Student: The target is a PIN domain-containing protein from Campylobacter.

Target sequence: MKVFFDLNIIIDIIDTDRANNQKAVALMQNLMRNGTDIVISEDSISTLYYNLRHSKQKQLILLDFLEVITQKWQLASFGVETIKKAIKYSKNSNADLEDALQYFCADKEGCEVIYTCDKNFPKIAIAVKNYD

Starting minibinder: GKAKEMLAKAEELDKLVDELYELGIKVPDKDLRQDIFHVFLIGFEVAVFSYHYLAAGETEGIDEKIARLAMLIERTKNMIAKVKAVLAQ

Computed backbone of the complex, before any changes:
Amino acid sequence: MKVFFDLNIIIDIIDTDRANNQKAVALMQNLMRNGTDIVISEDSISTLYYNLRHSKQKQLILLDFLEVITQKWQLASFGVETIKKAIKYSKNSNADLEDALQYFCADKEGCEVIYTCDKNFPKIAIAVKNYD
Amino acid sequence: GKAKEMLAKAEELDKLVDELYELGIKVPDKDLRQDIFHVFLIGFEVAVFSYHYLAAGETEGIDEKIARLAMLIERTKNMIAKVKAVLAQ
Repeated sequence: MKVFFDLNIIIDIIDTDRANNQKAVALMQNLMRNGTDIVISEDSISTLYYNLRHSKQKQLILLDFLEVITQKWQLASFGVETIKKAIKYSKNSNADLEDALQYFCADKEGCEVIYTCDKNFPKIAIAVKNYD
Repeated sequence: GKAKEMLAKAEELDKLVDELYELGIKVPDKDLRQDIFHVFLIGFEVAVFSYHYLAAGETEGIDEKIARLAMLIERTKNMIAKVKAVLAQ
């Protein structure tokens, strides 16, 4: 089984101040213990670091987290074809471009499920599940 | 052998980080809670990845991986002791 994590789930995992922290950690623990293949986009890395810019403590935790998970989790690039699909989809449906990029990245990588709490995330073919 | 030793250490770390997590969620101080969680998160990831390494029959770098598990076990034990002392106040 291969799943895709929306970048916000990583913030929920790292930041104990977020309301969904415990639920995101429980999801991660379950998936990892079951040997699930987890995919995140490479594009998420800089966004995650920037989003935590007001806490050096949390930025350090993010760096340590990434150093370990990059040994097993897949970091997927978009590539030109994913970008073209996302642009076309966003123009035709008014979907958020970042969500469309993540959707088609997950599709290209063969993910069976996308985990996100974004209610507006594209629901095309891949199952979209929340963890809240 | 070394695989058996590594498995035993991964299992010990797994139990310790579960204990640390359960204690950490009781800590009211935000900065300490975040530090506790840092130790938990790294230990959890390394313990689970150790299971995957062993299940794949890998042997490359096993001495270094065993040493890292031992270090994380001690780090987690030390944080558990610190947290228990704080919660007893």

The structures and binding effects discussed here are plausible, but all are computed rather than measured.

What do the binder mutations I42->N and F44->T do?

Tutor: They are predicted to weaken binding greatly, so the starting design remains the incumbent. Binder F44 lies across target M28, Q29, M32 and R33, whereas threonine only hydrogen-bonds to Q29. Binder I42 rests on target D64 and V68, but asparagine just grazes V68. Lost nonpolar packing at either site could be responsible.

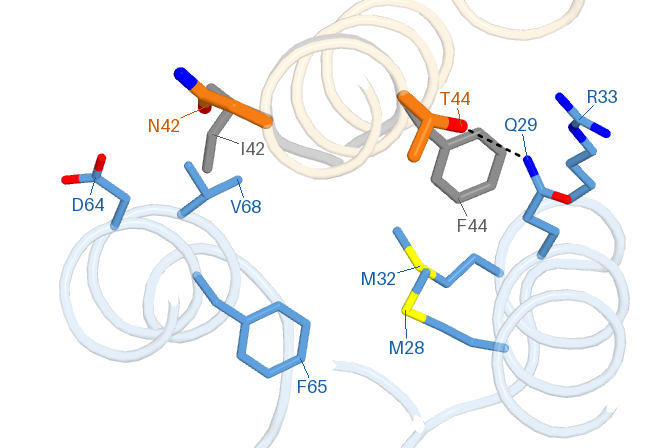
F44->T and I42->N near target M28, M32, D64 and V68, with old side chains gray, new ones orange and target residues blue. Throughout, dashed lines are the polar contacts of just the one model drawn; the discussion ignores those that don't recur across predictions.

Student: What about P28->K with F49->L?

Tutor: Predicted affinity holds level, and the incumbent stays. Binder loop position 28 has no lasting target contact either way. Leucine at 49 keeps target V68 and K72 while losing M32 and I69, suggesting that a smaller hydrophobic residue suffices.

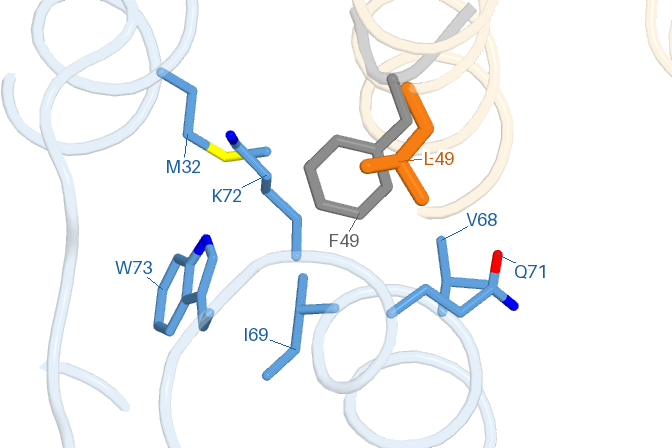
F49->L beside target M32, V68, I69 and K72.

Student: And Q34->I with E58->W?

Tutor: There is no clear predicted change, so neither is kept. Binder Q34 hydrogen-bonds to target T16 and the backbone of I14 and T16. Isoleucine retains only packing against target Q57 and K58, so those bonds seem dispensable. Binder position 58 stays off the target.

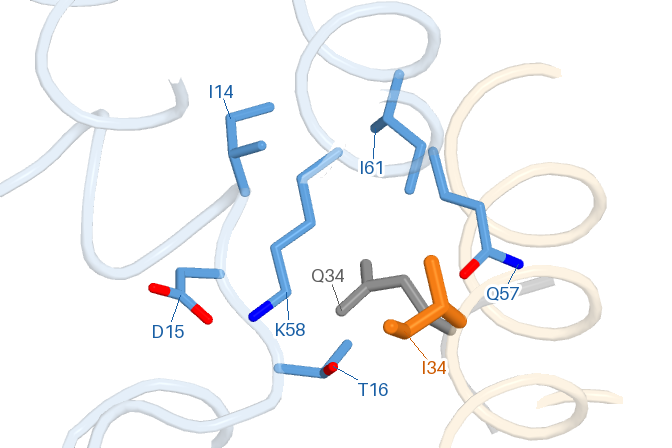
Q34->I among target I14, T16, Q57, K58 and I61.

Student: How does the candidate with H38->Y and F44->T fare?

Tutor: It suffers a large predicted loss. Tyrosine preserves the histidine's packing against target I61 and D64 and its hydrogen bond to D64. Threonine again gives up target M28, M32 and R33, making position 44 the likelier cause, though it is not isolated.

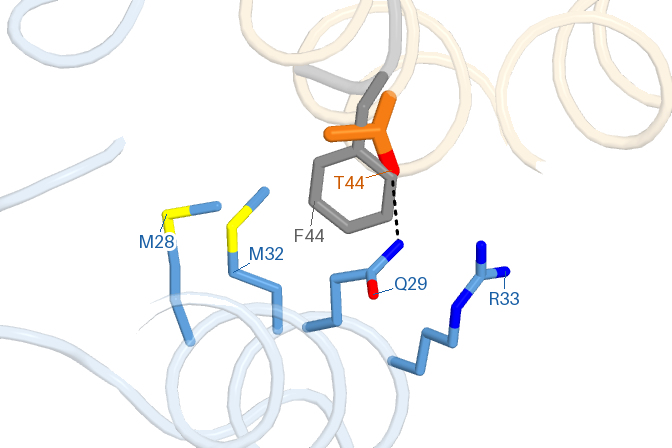
F44->T facing target M28, Q29, M32 and R33.

Student: What follows from Y21->S and F37->V?

Tutor: Predicted affinity falls steeply. Binder F37 spans target I13, I14, T16 and V25, while valine reaches only V25. Binder position 21 trades target V25 for Q29. The whole binder shifts, losing its D14 salt bridge to target R33 and forming one through its E22, so blame is hard to assign.

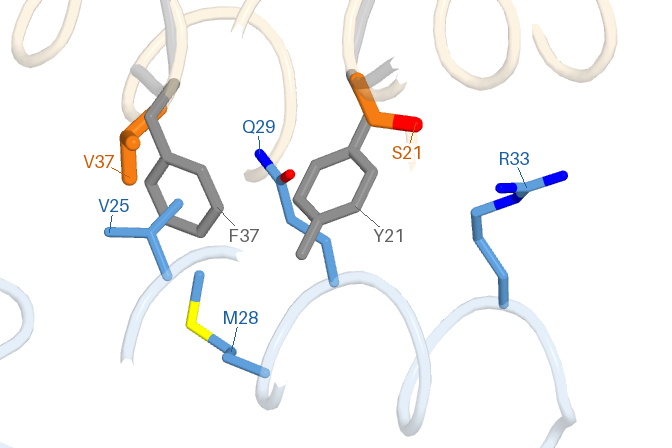
F37->V and Y21->S near target V25, M28, Q29 and R33, with the old binder overlaid on the new pose.

Student: And D18->Q with Y21->V?

Tutor: Modelled binding is much the same, and the incumbent stands. Binder position 18 loses its salt bridge to target R33, and position 21 lets go of target V25. Neither contact from the first helix appears essential.

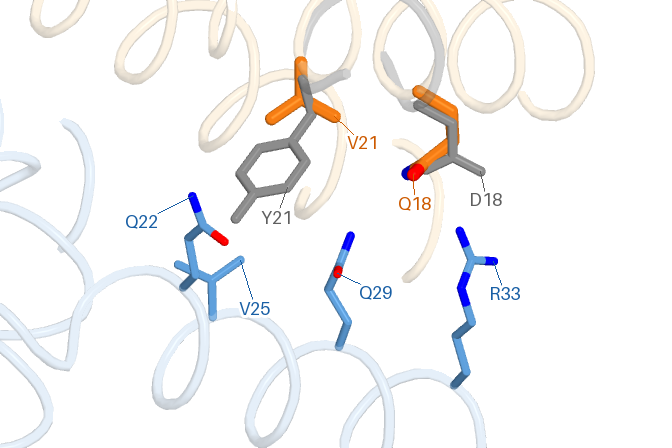
D18->Q and Y21->V alongside target Q22, V25, Q29 and R33.

Student: What do L7->E and V17->T do?

Tutor: They leave predicted affinity about where it is and are not retained. Both lie in the binder's first helix, without persistent target contact before or after. Binder F37 slips off target I13 and I14, with no evident net cost.

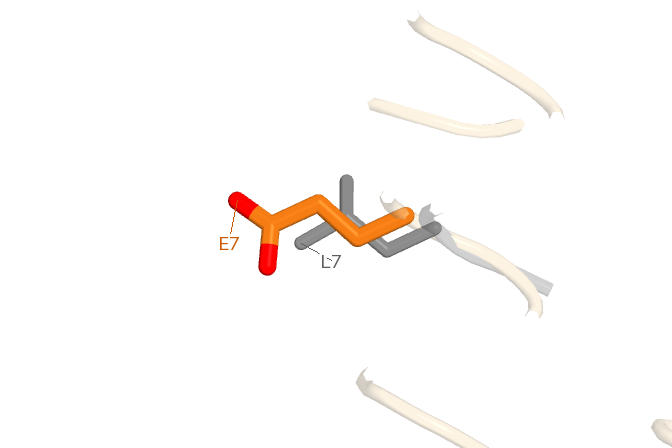
L7->E, with no target residue close enough to draw.

Student: How about D18->H with L41->D?

Tutor: The modelled interface deteriorates severely, and the binder can no longer be placed reliably. In the incumbent, L41 nestles against target M28 and F65, where burying a carboxylate would probably be costly. The salt-bridging binder D18 is also replaced, but the D18->Q candidate tolerates that, so suspicion falls mainly on position 41.

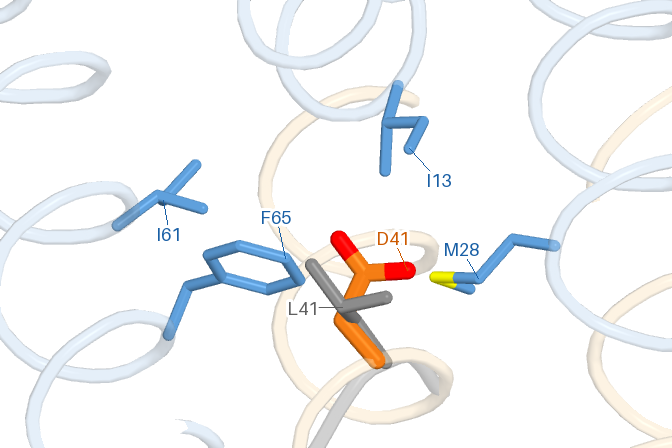
L41->D near target I13, M28, I61 and F65, with the variant overlaid on the earlier design's pose.

Student: What comes of I25->H and R68->Y?

Tutor: Neither a predicted gain nor a loss, so the incumbent remains. Histidine in the binder's first helix settles against target Q22, which isoleucine only brushes. In its third helix, position 68 swaps a glancing contact with target Q71 for one with V68. Both sites look peripheral.

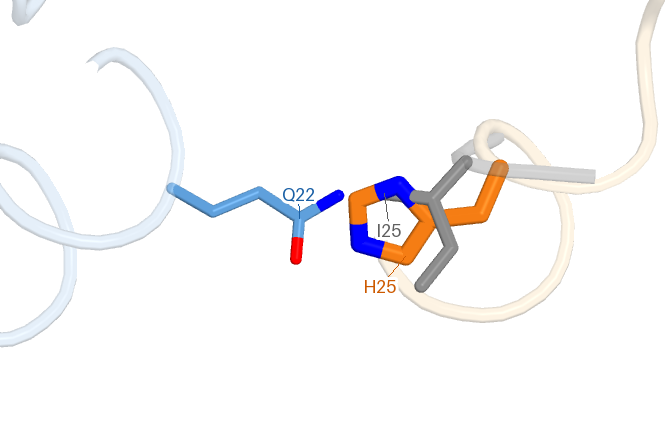
I25->H next to target Q22.

Student: And D14->Q with E45->R?

Tutor: This pair is predicted to weaken binding sharply. Glutamine gives up the salt bridge from binder D14 to target R33. Binder E45 lies against target F65, V68 and I69; arginine exchanges I69 for M32 and hydrogen-bonds to the F65 backbone. A bulky cation may suit this nonpolar patch poorly, or the missing bridge may matter more.

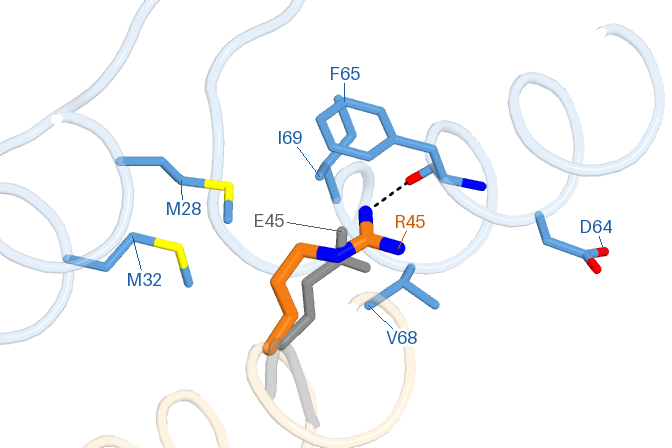
E45->R among target M32, F65, V68 and I69.

Student: What happens with F37->V and I42->Y?

Tutor: Predicted affinity hardly moves, and neither is adopted. Valine keeps only target T16, while tyrosine covers target D64 and V68 as isoleucine does. Binder L41 picks up target I14, perhaps compensating. F37->V is therefore tolerable in this setting, despite the earlier result alongside Y21->S.

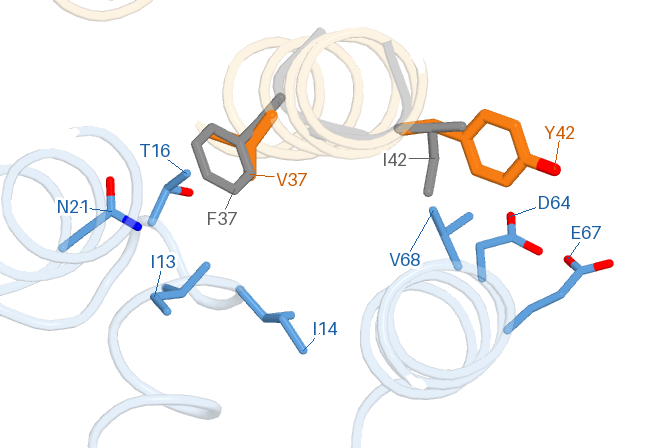
F37->V and I42->Y near target I13, I14, T16, D64 and V68.

Student: How do D35->V and F44->L fare?

Tutor: They bring a large predicted loss. Valine removes the hydrogen bond from binder D35 to target Q57. Leucine, though hydrophobic, holds only target Q29 and misses M28, M32 and R33. Together with the threonine candidates, this suggests that the ring's breadth matters, although each carries a second mutation.

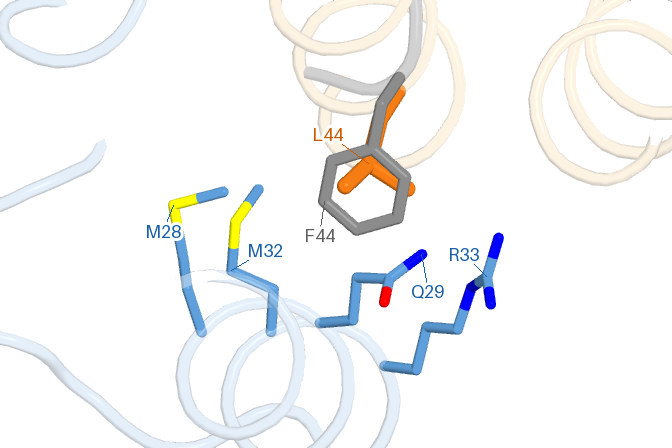
F44->L opposite target M28, Q29, M32 and R33.

Student: What about D18->Y with E58->N?

Tutor: Predicted affinity falls far below the incumbent's. Tyrosine leans on target Q29 in place of the salt bridge to R33, and the binder docks differently. Binder position 58 still makes no stable contact. Since glutamine at 18 is tolerated, tyrosine's bulk may matter more than the lost charge.

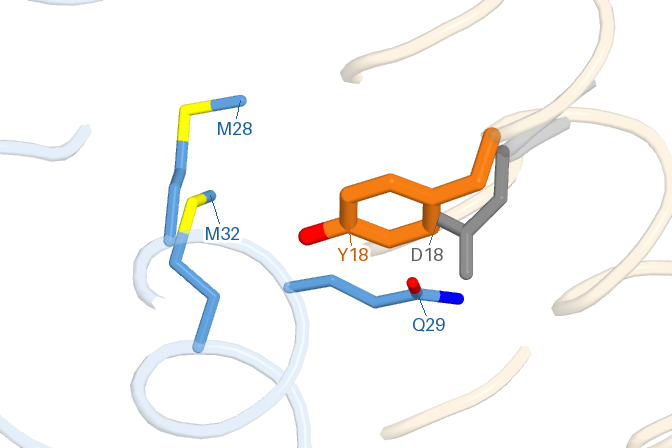
D18->Y near target M28, Q29 and M32, with the old binder overlaid on the new pose.

Student: And F37->H with M71->E?

Tutor: These are predicted to strengthen binding, and the candidate becomes the incumbent. Histidine keeps a ring against target I14 and T16 and adds a hydrogen bond to the I13 backbone, which a phenyl ring cannot offer. Binder L41 moves from target M28 and F65 to I14. Position 71, in the binder's third helix, stays clear of the target, so histidine is the more plausible contributor, though the two are not separated.

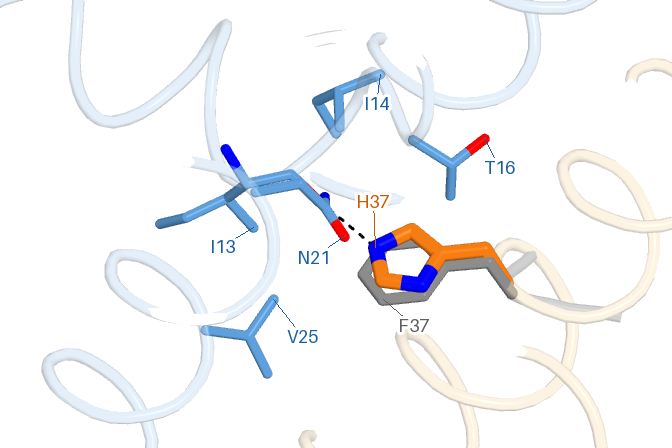
F37->H among target I13, I14, T16, N21 and V25.

Student: On that background, what do E45->P and H52->Q do?

Tutor: The modelled interface improves, and both join the incumbent. Proline keeps target V68 and I69 and exchanges F65 for M32, while binder L41 regains target F65. Glutamine loses the histidine's hydrogen bond to the target M32 backbone. Proline often strains a helix, but removing a charge from this hydrophobic patch may outweigh that. Either mutation could contribute.

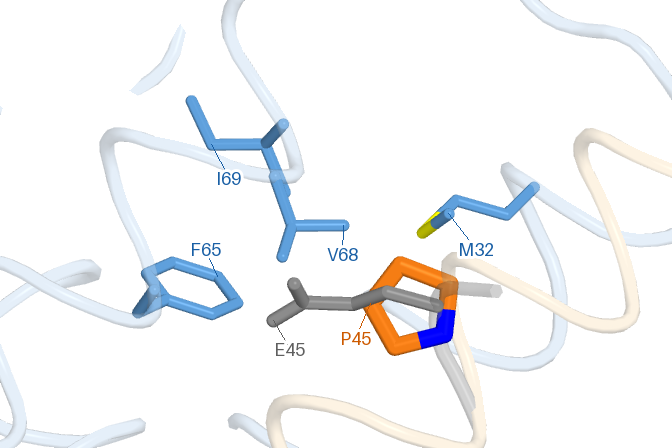
E45->P beside target M32, F65, V68 and I69.

Student: What is the effect of H38->E with F40->T?

Tutor: Predicted affinity falls, so both are dropped. Binder H38 sits against target L60, I61 and D64 and hydrogen-bonds to D64. Glutamate keeps only I61 and puts a like charge near D64, probably repelling it. Threonine also forfeits the packing of binder F40 against target V25 and Q29.

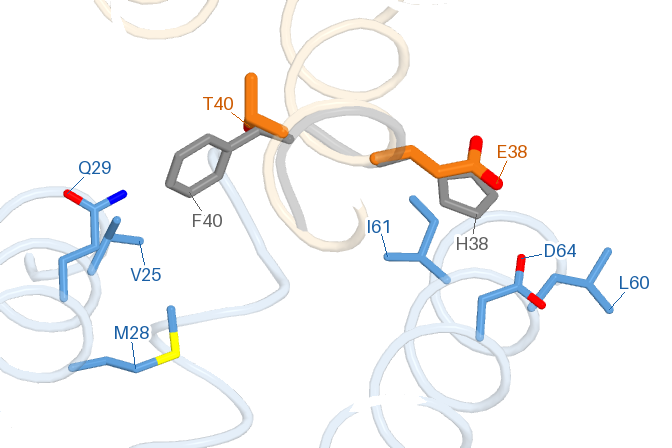
H38->E and F40->T near target V25, Q29, L60, I61 and D64.

Student: And I42->L with E58->V?

Tutor: Expected binding is essentially unchanged, leaving the incumbent in place. Leucine meets target D64 just as isoleucine does, as suits a conservative swap. Valine in the binder's loop loses only a faint contact with target K72.

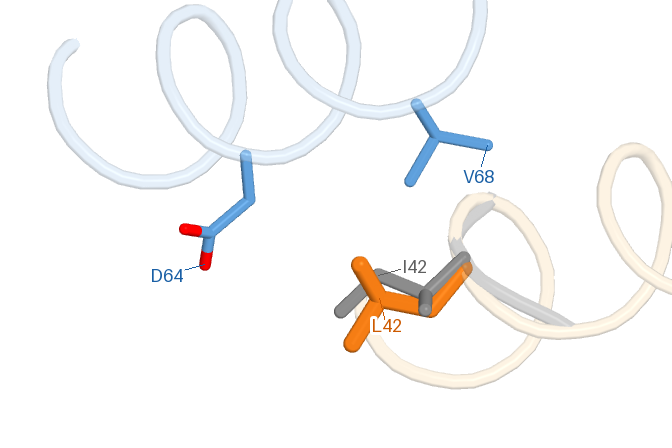
I42->L next to target D64 and V68.

Student: Which design comes out best overall?

Tutor: The one carrying F37->H, E45->P, H52->Q and M71->E. It shows a large predicted gain over the start, and its interface is modelled with confidence.

Final sequence: GKAKEMLAKAEELDKLVDELYELGIKVPDKDLRQDIHHVFLIGFPVAVFSYQYLAAGETEGIDEKIARLAELIERTKNMIAKVKAVLAQ

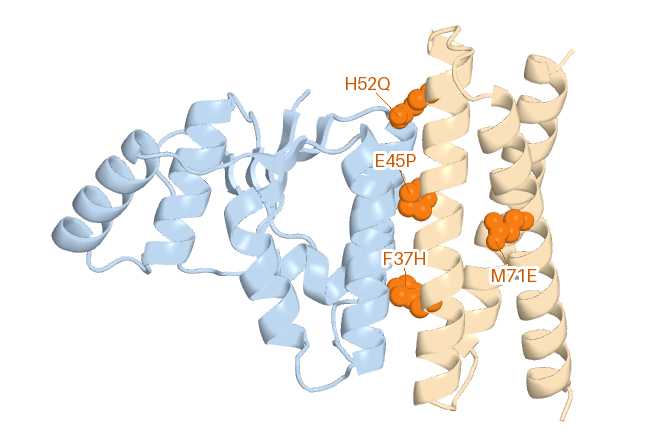
The whole final complex, with the target pale blue, the binder pale orange and side chains that differ from the start as orange spheres.

Student: So what does this target want from a binder?

Tutor: The predictions favor an interface carried by the binder's second helix, though paired mutations make each assignment an inference. They favor a broad aromatic at binder position 44 over target M28, Q29, M32 and R33, a hydrophobic residue at 41 against target I14 and F65, and a compact nonpolar one at 45 against target M32, V68 and I69. Rings that can hydrogen-bond suit binder position 37, by the target I13 backbone and N21, and position 38, by target D64.

Around that core, the best design keeps F40 against target V25 and Q29, and pairs its D14 and D18 with target R33. Binder position 42 accepts leucine or tyrosine, and 49 accepts leucine.

On the binder, the predictions argue against shrinking F44, placing acids at 38 or 41, or putting arginine at 45, asparagine at 42 or a bulky ring at 18.